Target, a bacterial RiboL-PSP-HEPN domain-containing protein: MEQFDFFGQQLFEEAKYYLENAKLESENAAKAEAFMHASLLLGMSALEAYVNSISEELCKSFNLSIYERSLLSEKQIKINNGSLDLSSSLKMIRLIDRIEFIYCKYSHKAITNEDEWDRSIKQTIDLRNNLVHPKTKIQISYTQVETALNSILNTVNKLFNAVYKQNVPIFNYGLQSIYLE

Starting minibinder: SSFSDEDLEEIAEKARKLLKELRKMAKEDNDEIAQAQANILERILDVGDKRLYKVAYISVQYLMAQIEYARKRR

Modelled complex:
Amino acid sequence: MEQFDFFGQQLFEEAKYYLENAKLESENAAKAEAFMHASLLLGMSALEAYVNSISEELCKSFNLSIYERSLLSEKQIKINNGSLDLSSSLKMIRLIDRIEFIYCKYSHKAITNEDEWDRSIKQTIDLRNNLVHPKTKIQISYTQVETALNSILNTVNKLFNAVYKQNVPIFNYGLQSIYLE
Amino acid sequence: SSFSDEDLEEIAEKARKLLKELRKMAKEDNDEIAQAQANILERILDVGDKRLYKVAYISVQYLMAQIEYARKRR
Repeated sequence: MEQFDFFGQQLFEEAKYYLENAKLESENAAKAEAFMHASLLLGMSALEAYVNSISEELCKSFNLSIYERSLLSEKQIKINNGSLDLSSSLKMIRLIDRIEFIYCKYSHKAITNEDEWDRSIKQTIDLRNNLVHPKTKIQISYTQVETALNSILNTVNKLFNAVYKQNVPIFNYGLQSIYLE
Repeated sequence: SSFSDEDLEEIAEKARKLLKELRKMAKEDNDEIAQAQANILERILDVGDKRLYKVAYISVQYLMAQIEYARKRR
């Protein structure tokens, strides 16, 4: 099975393709809506795959405390014969907490209210959560999904620059998929 | 690549079979997001537009692979 960074890239390409097709369906609202919902959900799955891939690589580092390893691996800490260790038990960690931790630790910068990328990805996560757990009937516009996918791409690129000191390979393609035509 | 209408209907049937497995995996893991993903991909297939069949099939495959990988990483 291929690495998580490959999954992230592939899922994001498909999210872009769904959005491209939503734009082409101006006369069929049901089709456009289905494409937009799929685009948002697959885009978020791509973000999660990228964060998981980065987290897995960082967990190989000797520089992490047991608490940082627990956060990145999403595993609980246990005490074994007086020593701290990671258990096989999973720990639910919010996606945004993992993103912000990776960014701050590896960029050596604090996040402030002026960090538009962080505000934007929080709004994107909220949009996905409302789609999954609607409190009311939700209507999602093309522009909202376009903004969400750009936010995901920018966030992944922020993490790549923090950790790898380079852009994510797909950054310069923006929201153009490999599948259109 | 381009497919005949019969090939596309076969792909849709394969996608629906994989969606059943994706739902089972999501339920076993109590994964509400994966459950929503399966529901939305089923809606995409139910729209009945053949352009959606290939992408939905690919999407289900990658989502299942993502869950399998997460299960293996412990």

All structures, and the effect of every sequence change, were computed rather than measured.

## Step 1: Ile33Val + Ile44Tyr

The Ile33Val + Ile44Tyr variant was predicted to be a severely impaired binder. In the parent sequence, both residues lay on helix 2, with Ile33 against target Arg128 and Ile44 against target Tyr18 and Ala34. The variant could not be placed reliably on the target. Tyrosine may have been too bulky for the space beside Ala34, or valine too short to cover Arg128. Neither substitution was kept.

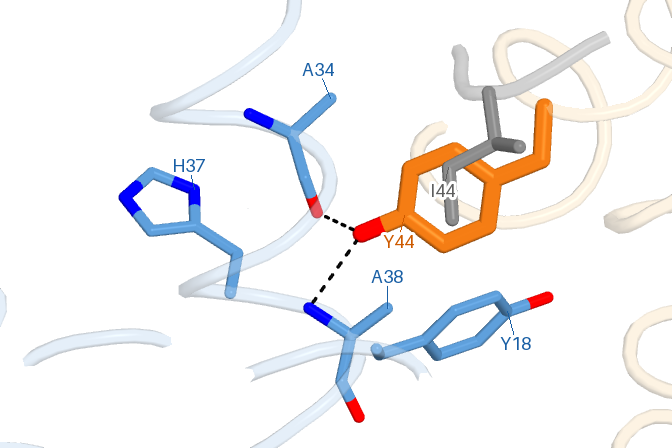
Ile44Tyr near target Tyr18, Ala34, His37 and Ala38, with the old side chain gray, the new one orange and target residues blue. Dashes in these pictures mark polar contacts in a single prediction; the text goes by what most predictions agree on, which may be fewer bonds.

## Step 2: Val55Ile + Leu63Glu

For Val55Ile + Leu63Glu, predicted binding decreased. On binder helix 3, Val55 had rested against target Tyr17 and Tyr18, whereas isoleucine met Glu14, Tyr18 and Leu42. Binder Leu63 had touched target Leu42, but glutamate found no lasting partner. The binder also lost the hydrogen bond from Gln37 to target Ser45 and the salt bridge from Arg73 to target Glu74. A charge facing a nonpolar patch was a plausible cause, although the isoleucine could have contributed. The parent sequence was retained.

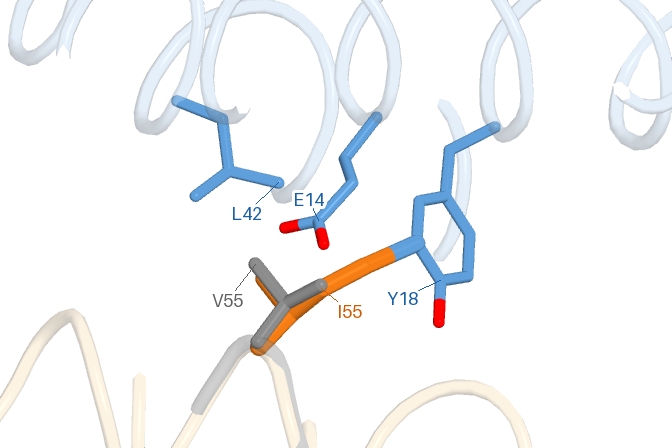
Val55Ile with target Glu14, Tyr18 and Leu42, the old binder superimposed on the new pose.

## Step 3: Arg51Tyr

Relative to the parent sequence, Arg51Tyr sharply lowered the predicted affinity. Arg51, on binder helix 3, had made no persistent contact with the target, and tyrosine only grazed target Tyr17. The contacts did not explain so large a loss. One possibility was that the positive charge mattered near acidic target Glu25, even without a stable pairing. Arginine stayed.

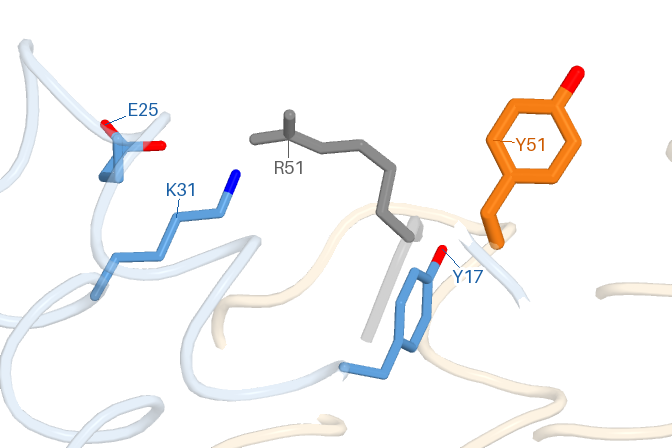
Arg51Tyr with target Tyr17, Glu25 and Lys31.

## Step 4: Ala65Thr + Tyr69Ile

When Ala65Thr + Tyr69Ile was modeled, it appeared to impair binding. Toward the end of binder helix 3, threonine preserved the contact that Ala65 had made with target Phe7. Tyr69 had lain against target Phe4 and Glu56 and hydrogen-bonded to the latter, while isoleucine reached only Phe7. Losing the ring's reach and its hydroxyl probably cost something, but threonine, which favors helices less than alanine does, may have shared the blame. Both were dropped.

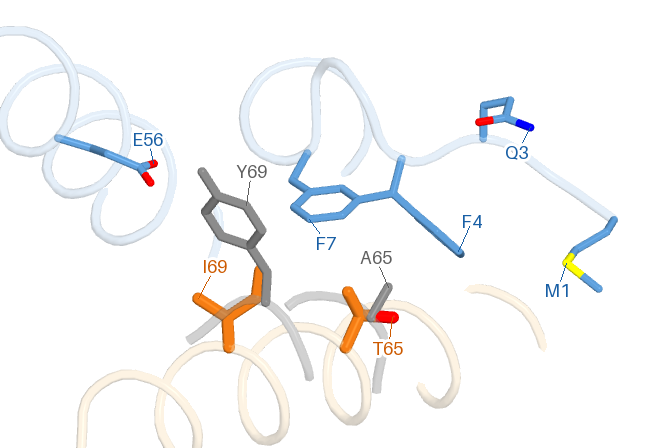
Tyr69Ile + Ala65Thr with target Phe4, Phe7 and Glu56 among the residues drawn.

## Step 5: Leu63His

The predicted verdict on Leu63His was a weaker binder. Leucine's contact with target Leu42 gave way to a glancing one between histidine and target Ser45. Binder Gln37 and Ser59 lost their hydrogen bonds to target Ser45 and Tyr18, respectively, and binder Tyr62 exchanged target Gln10 for Ser45. This single substitution suggested that position 63 needed a nonpolar side chain that also let its neighbors settle, consistent with step 2. Leucine was retained.

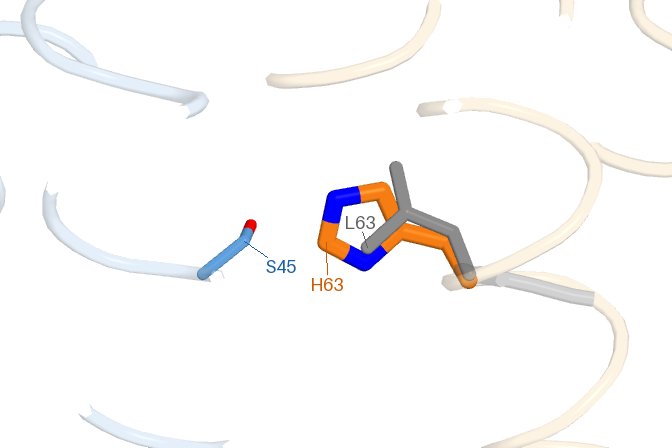
Leu63His with target Ser45, the old binder superimposed on the new pose.

## Step 6: Asp49Arg + Ala56Pro

Computed binding fell steeply with Asp49Arg + Ala56Pro. Asp49, in the loop between binder helices 2 and 3, had formed a salt bridge with target Lys31, despite lying near the like charge of target Glu25. The backbone of binder Ala56 had hydrogen-bonded to target Tyr18. No dependable bound arrangement emerged for the variant. Arginine could have repelled Lys31, and proline, lacking a backbone amide hydrogen, could have bent helix 3. Either might have sufficed, and neither went forward.

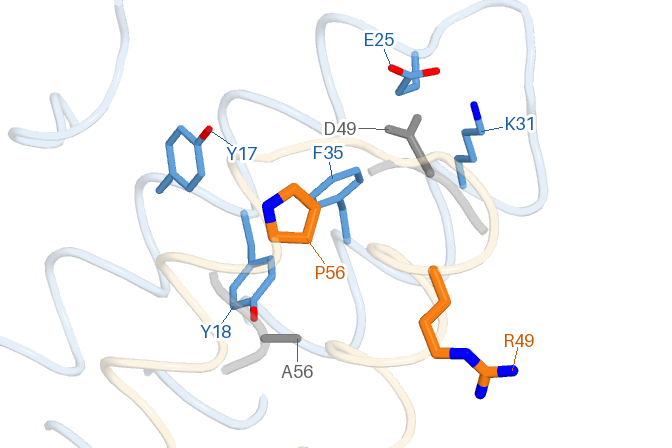
Ala56Pro + Asp49Arg with target Tyr17, Tyr18, Glu25, Lys31 and Phe35, the variant superimposed on the earlier design's pose.

## Step 7: Ala56Trp

With Ala56Trp, the expected affinity was lower than that of the parent sequence. The backbone hydrogen bond from this binder position to target Tyr18 disappeared, and the large indole ring merely brushed that tyrosine. Alanine's value probably lay in being small and helix-friendly, allowing Tyr18 to approach the binder's main chain. It was left in place.

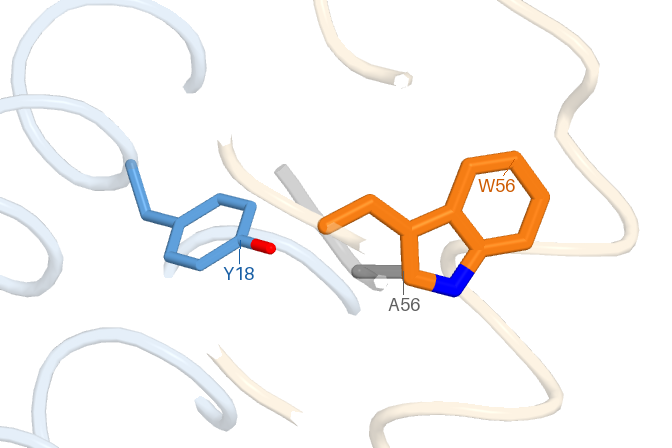
Ala56Trp with target Tyr18.

## Step 8: Ile40Val + Gln66Leu

In the model, Ile40Val + Gln66Leu appeared to enhance binding. On binder helix 2, valine kept isoleucine's contacts with target His37, Ala38 and Leu41 and added Ala34. On helix 3, Gln66 had hydrogen-bonded to the backbone of target Ser45, and leucine replaced this with a nonpolar contact to target Ala49. The shorter valine may have seated helix 2 more closely, and leucine may have been easier to bury than an amide, but their contributions could not be separated. The variant became the parent sequence.

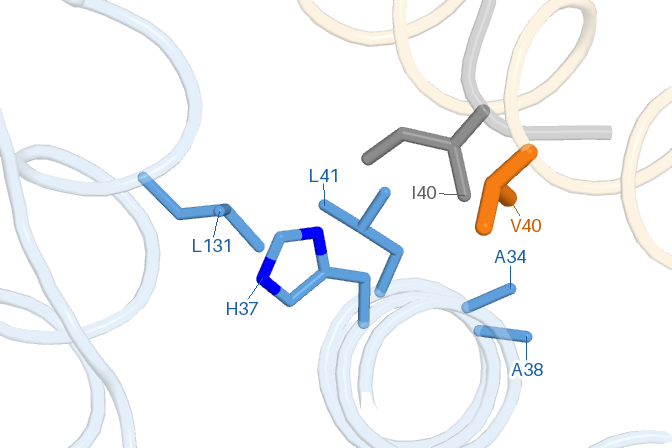
Ile40Val with target Ala34, His37, Ala38, Leu41 and Leu131.

## Step 9: Val47Asp + Leu52Met

The Val47Asp + Leu52Met variant was predicted to be a greatly improved binder. At the end of binder helix 2, aspartate maintained valine's contact with target Lys31 and added a salt bridge to it. Early in helix 3, Leu52 had touched target Tyr17 and Phe35, and the flexible methionine extended this to Tyr18 and Asn21. Binder Asp49 now lay against Lys31 as well, though also close to the like-charged target Glu25, while binder Arg51 gained a salt bridge with Glu25.

A few contacts were lost, including that of binder Ile44 with target Ala38. Better charge pairing and fuller coverage of the aromatic patch were both credible sources of the gain, and both substitutions were carried forward.

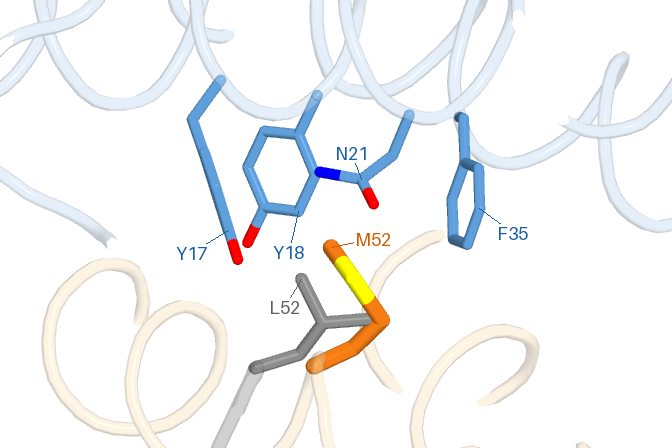
Leu52Met with target Tyr17, Tyr18, Asn21 and Phe35.

## Step 10: Val40Leu + Ile44Leu

Val40Leu + Ile44Leu brought a large decrease in predicted binding. Binder Val40 had met target Ala34, His37 and Ala38, whereas leucine met His37 and Leu41. At position 44, leucine kept target Tyr18 and Phe35 but also lost Ala34. Binder Gln37 gained a hydrogen bond to the backbone of target Leu41, but the salt bridge from binder Arg43 to target Glu33 was among several contacts that disappeared. Since both new residues were nonpolar, shape was the likely problem: side chains that branch close to the backbone seemed to fit the alanine-lined surface better. The pair was discarded.

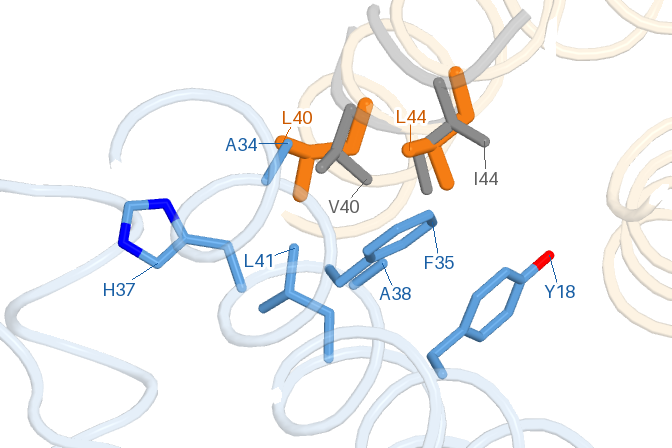
Val40Leu + Ile44Leu with target Tyr18, Ala34, Phe35, His37, Ala38 and Leu41.

## Step 11: Val55Lys + Leu63Asn

Against the parent sequence, Val55Lys + Leu63Asn lowered the modeled affinity drastically. Binder Val55 had nestled among target Glu14, Tyr17, Tyr18 and Leu180, and Leu63 had met target Leu42. The variant's position on the target was too uncertain to assign contacts. Making both sites polar probably stripped helix 3 of nonpolar anchoring, and the nearby Glu14 evidently offered lysine no rescue. The parent sequence stood.

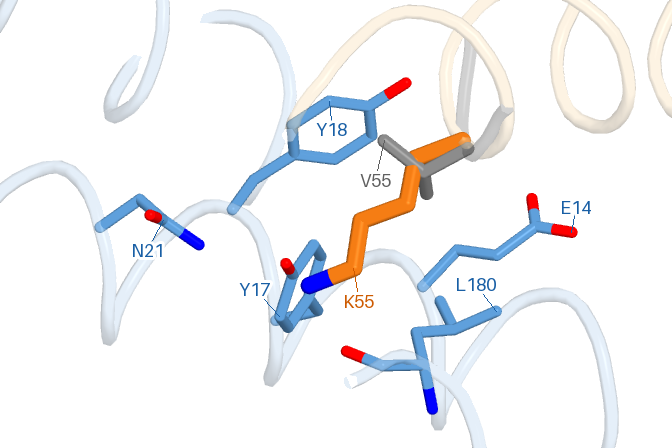
Val55Lys with target Glu14, Tyr17, Tyr18, Asn21 and Leu180, the variant superimposed on the earlier design's pose.

## Step 12: Met52Leu + Val55Ser

Modeling indicated that Met52Leu + Val55Ser severely impaired binding. Binder Met52 and Val55 had jointly covered target Tyr17 and Tyr18, and the variant yielded no trustworthy complex. Leucine had been workable at position 52 before step 9, which cast more suspicion on the small, polar serine, although the reversion could have added to the loss. Neither was adopted.

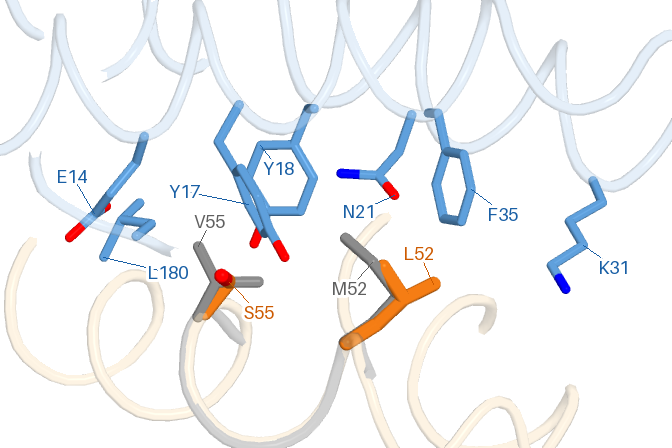
Val55Ser + Met52Leu with target Tyr17, Tyr18 and Phe35 among the residues drawn, the variant superimposed on the earlier design's pose.

## Step 13: Tyr62Thr

The computed verdict on Tyr62Thr was an improved binder. Midway along binder helix 3, tyrosine had spread over target Phe6, Phe7, Gln10 and Leu11. Threonine kept only Gln10 and Leu11 of these, but hydrogen-bonded to target Glu14. Binder Leu63 gained a contact with target Leu11, and the backbones of binder Val55 and target Leu41 gained hydrogen bonds to target Tyr18 and binder Gln37, respectively.

The losses included the hydrogen bond from binder Tyr69 to target Glu56, so that bond was apparently dispensable. A compact residue with a well-placed hydroxyl seemed to seat the helix better than a broad ring. Thr62 joined the parent sequence.

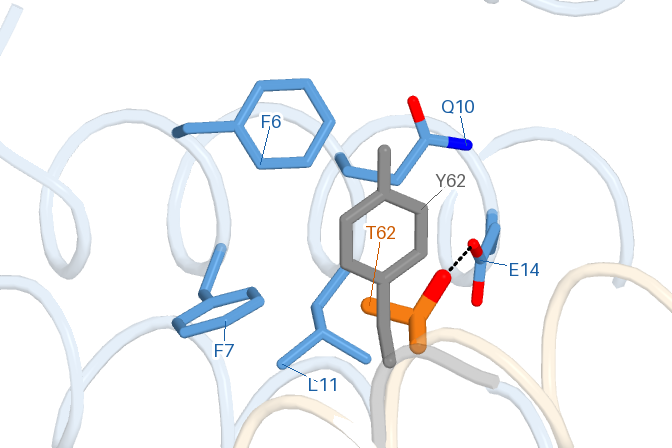
Tyr62Thr with target Phe6, Phe7, Gln10, Leu11 and Glu14.

## Step 14: Ile44Thr + Asp47Ile

Predicted binding was essentially unchanged by Ile44Thr + Asp47Ile. Threonine, branched like isoleucine, kept binder position 44 against target Tyr18, Ala34 and Phe35 and added a hydrogen bond to Tyr18. Binder Val55 and Ser59 meanwhile lost their hydrogen bonds to that tyrosine. Ile47 still touched target Lys31, but without a salt bridge. Either both substitutions were nearly neutral or their effects canceled, so the bridge from position 47 did not look essential. The parent sequence was not replaced.

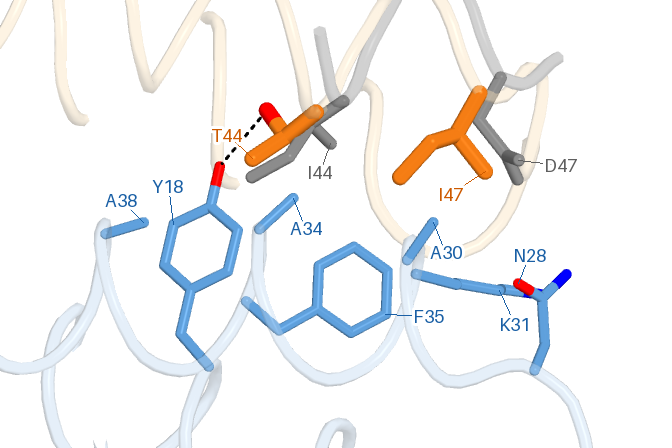
Ile44Thr + Asp47Ile with target Tyr18, Lys31, Ala34 and Phe35 among the residues drawn.

## Step 15: Ile33Phe + Ile44Thr

Compared with the parent sequence, Ile33Phe + Ile44Thr had a far lower predicted affinity. Binder Ile33 had leaned on target Arg128, and Ile44 on target Tyr18, Ala34 and Phe35, but the variant had no convincing bound placement. Thr44 had been tolerated in step 14, which pointed toward a poor fit of the rigid phenyl ring near Arg128. That inference was tentative, because threonine had then been accompanied by Ile47. Both isoleucines remained.

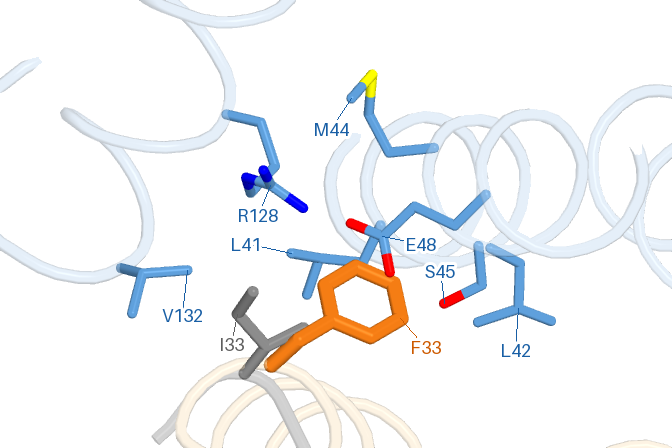
Ile33Phe with target Leu41, Ser45, Arg128 and Val132 among the residues drawn, the variant superimposed on the earlier design's pose.

## Step 16: Asp49Gly

As modeled, Asp49Gly appeared to weaken binding greatly. In the binder's loop, Asp49 had lain against target Lys31 and formed a salt bridge with it. With glycine, no reliable complex was obtained, even though Asp47 remained and any repulsion from target Glu25 was removed. The aspartate probably supplied an important charge pair, held the loop in shape, or both, in keeping with step 6. It was retained.

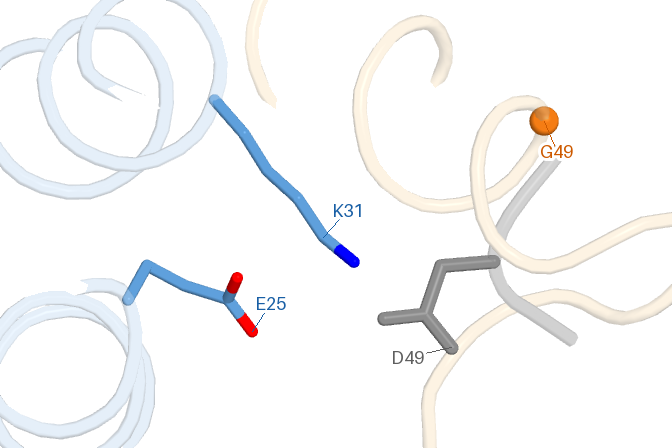
Asp49Gly with target Glu25 and Lys31, the variant superimposed on the earlier design's pose.

## The resulting design

The best design came from step 13 and carried Ile40Val + Val47Asp + Leu52Met + Tyr62Thr + Gln66Leu. It was predicted to bind far better than the starting minibinder, with a confidently modeled interface.

Final sequence: SSFSDEDLEEIAEKARKLLKELRKMAKEDNDEIAQAQANVLERILDDGDKRMYKVAYISVQTLMALIEYARKRR

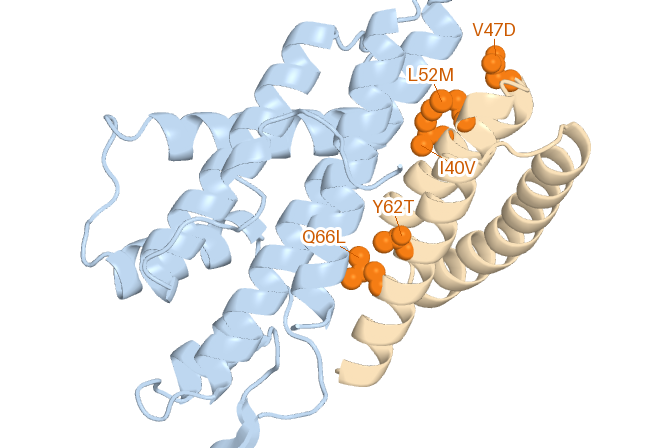
The whole final complex, with the target pale blue, the binder pale orange and side chains that differ from the start as orange spheres.

## What the predictions favored

On binder helix 2, the predictions favored compact side chains branched near the backbone: Val40 and Ile44 over target Ala34 and its neighbors, and Ile33 against target Arg128. Threonine was tolerated at position 44 alongside Ile47, whereas pairs introducing leucine at 40 and 44, or an aromatic ring at 33 or 44, fared badly. Polar binder residues completed this face, with Glu32 meeting target His133, Gln37 target Ser45, and Arg43 target Glu33.

Around the loop, they favored an acid at binder position 49 for target Lys31 and a base at 51 for target Glu25. Replacing either alone was very costly, while Asp47 seemed more negotiable.

On helix 3, they favored nonpolar Met52 and Val55 over target Tyr17 and Tyr18, a small Ala56, and hydroxyls at 59 and 62 for target Glu14. Beyond these, Leu63 covered target Leu11, and Ala65, Leu66 and Tyr69 covered the patch formed by target Phe4 and Phe7. On the predicted evidence, the things to avoid were polar or charged residues at binder positions 55 and 63, bulk or proline at 56, and loss of the charges at 49 and 51.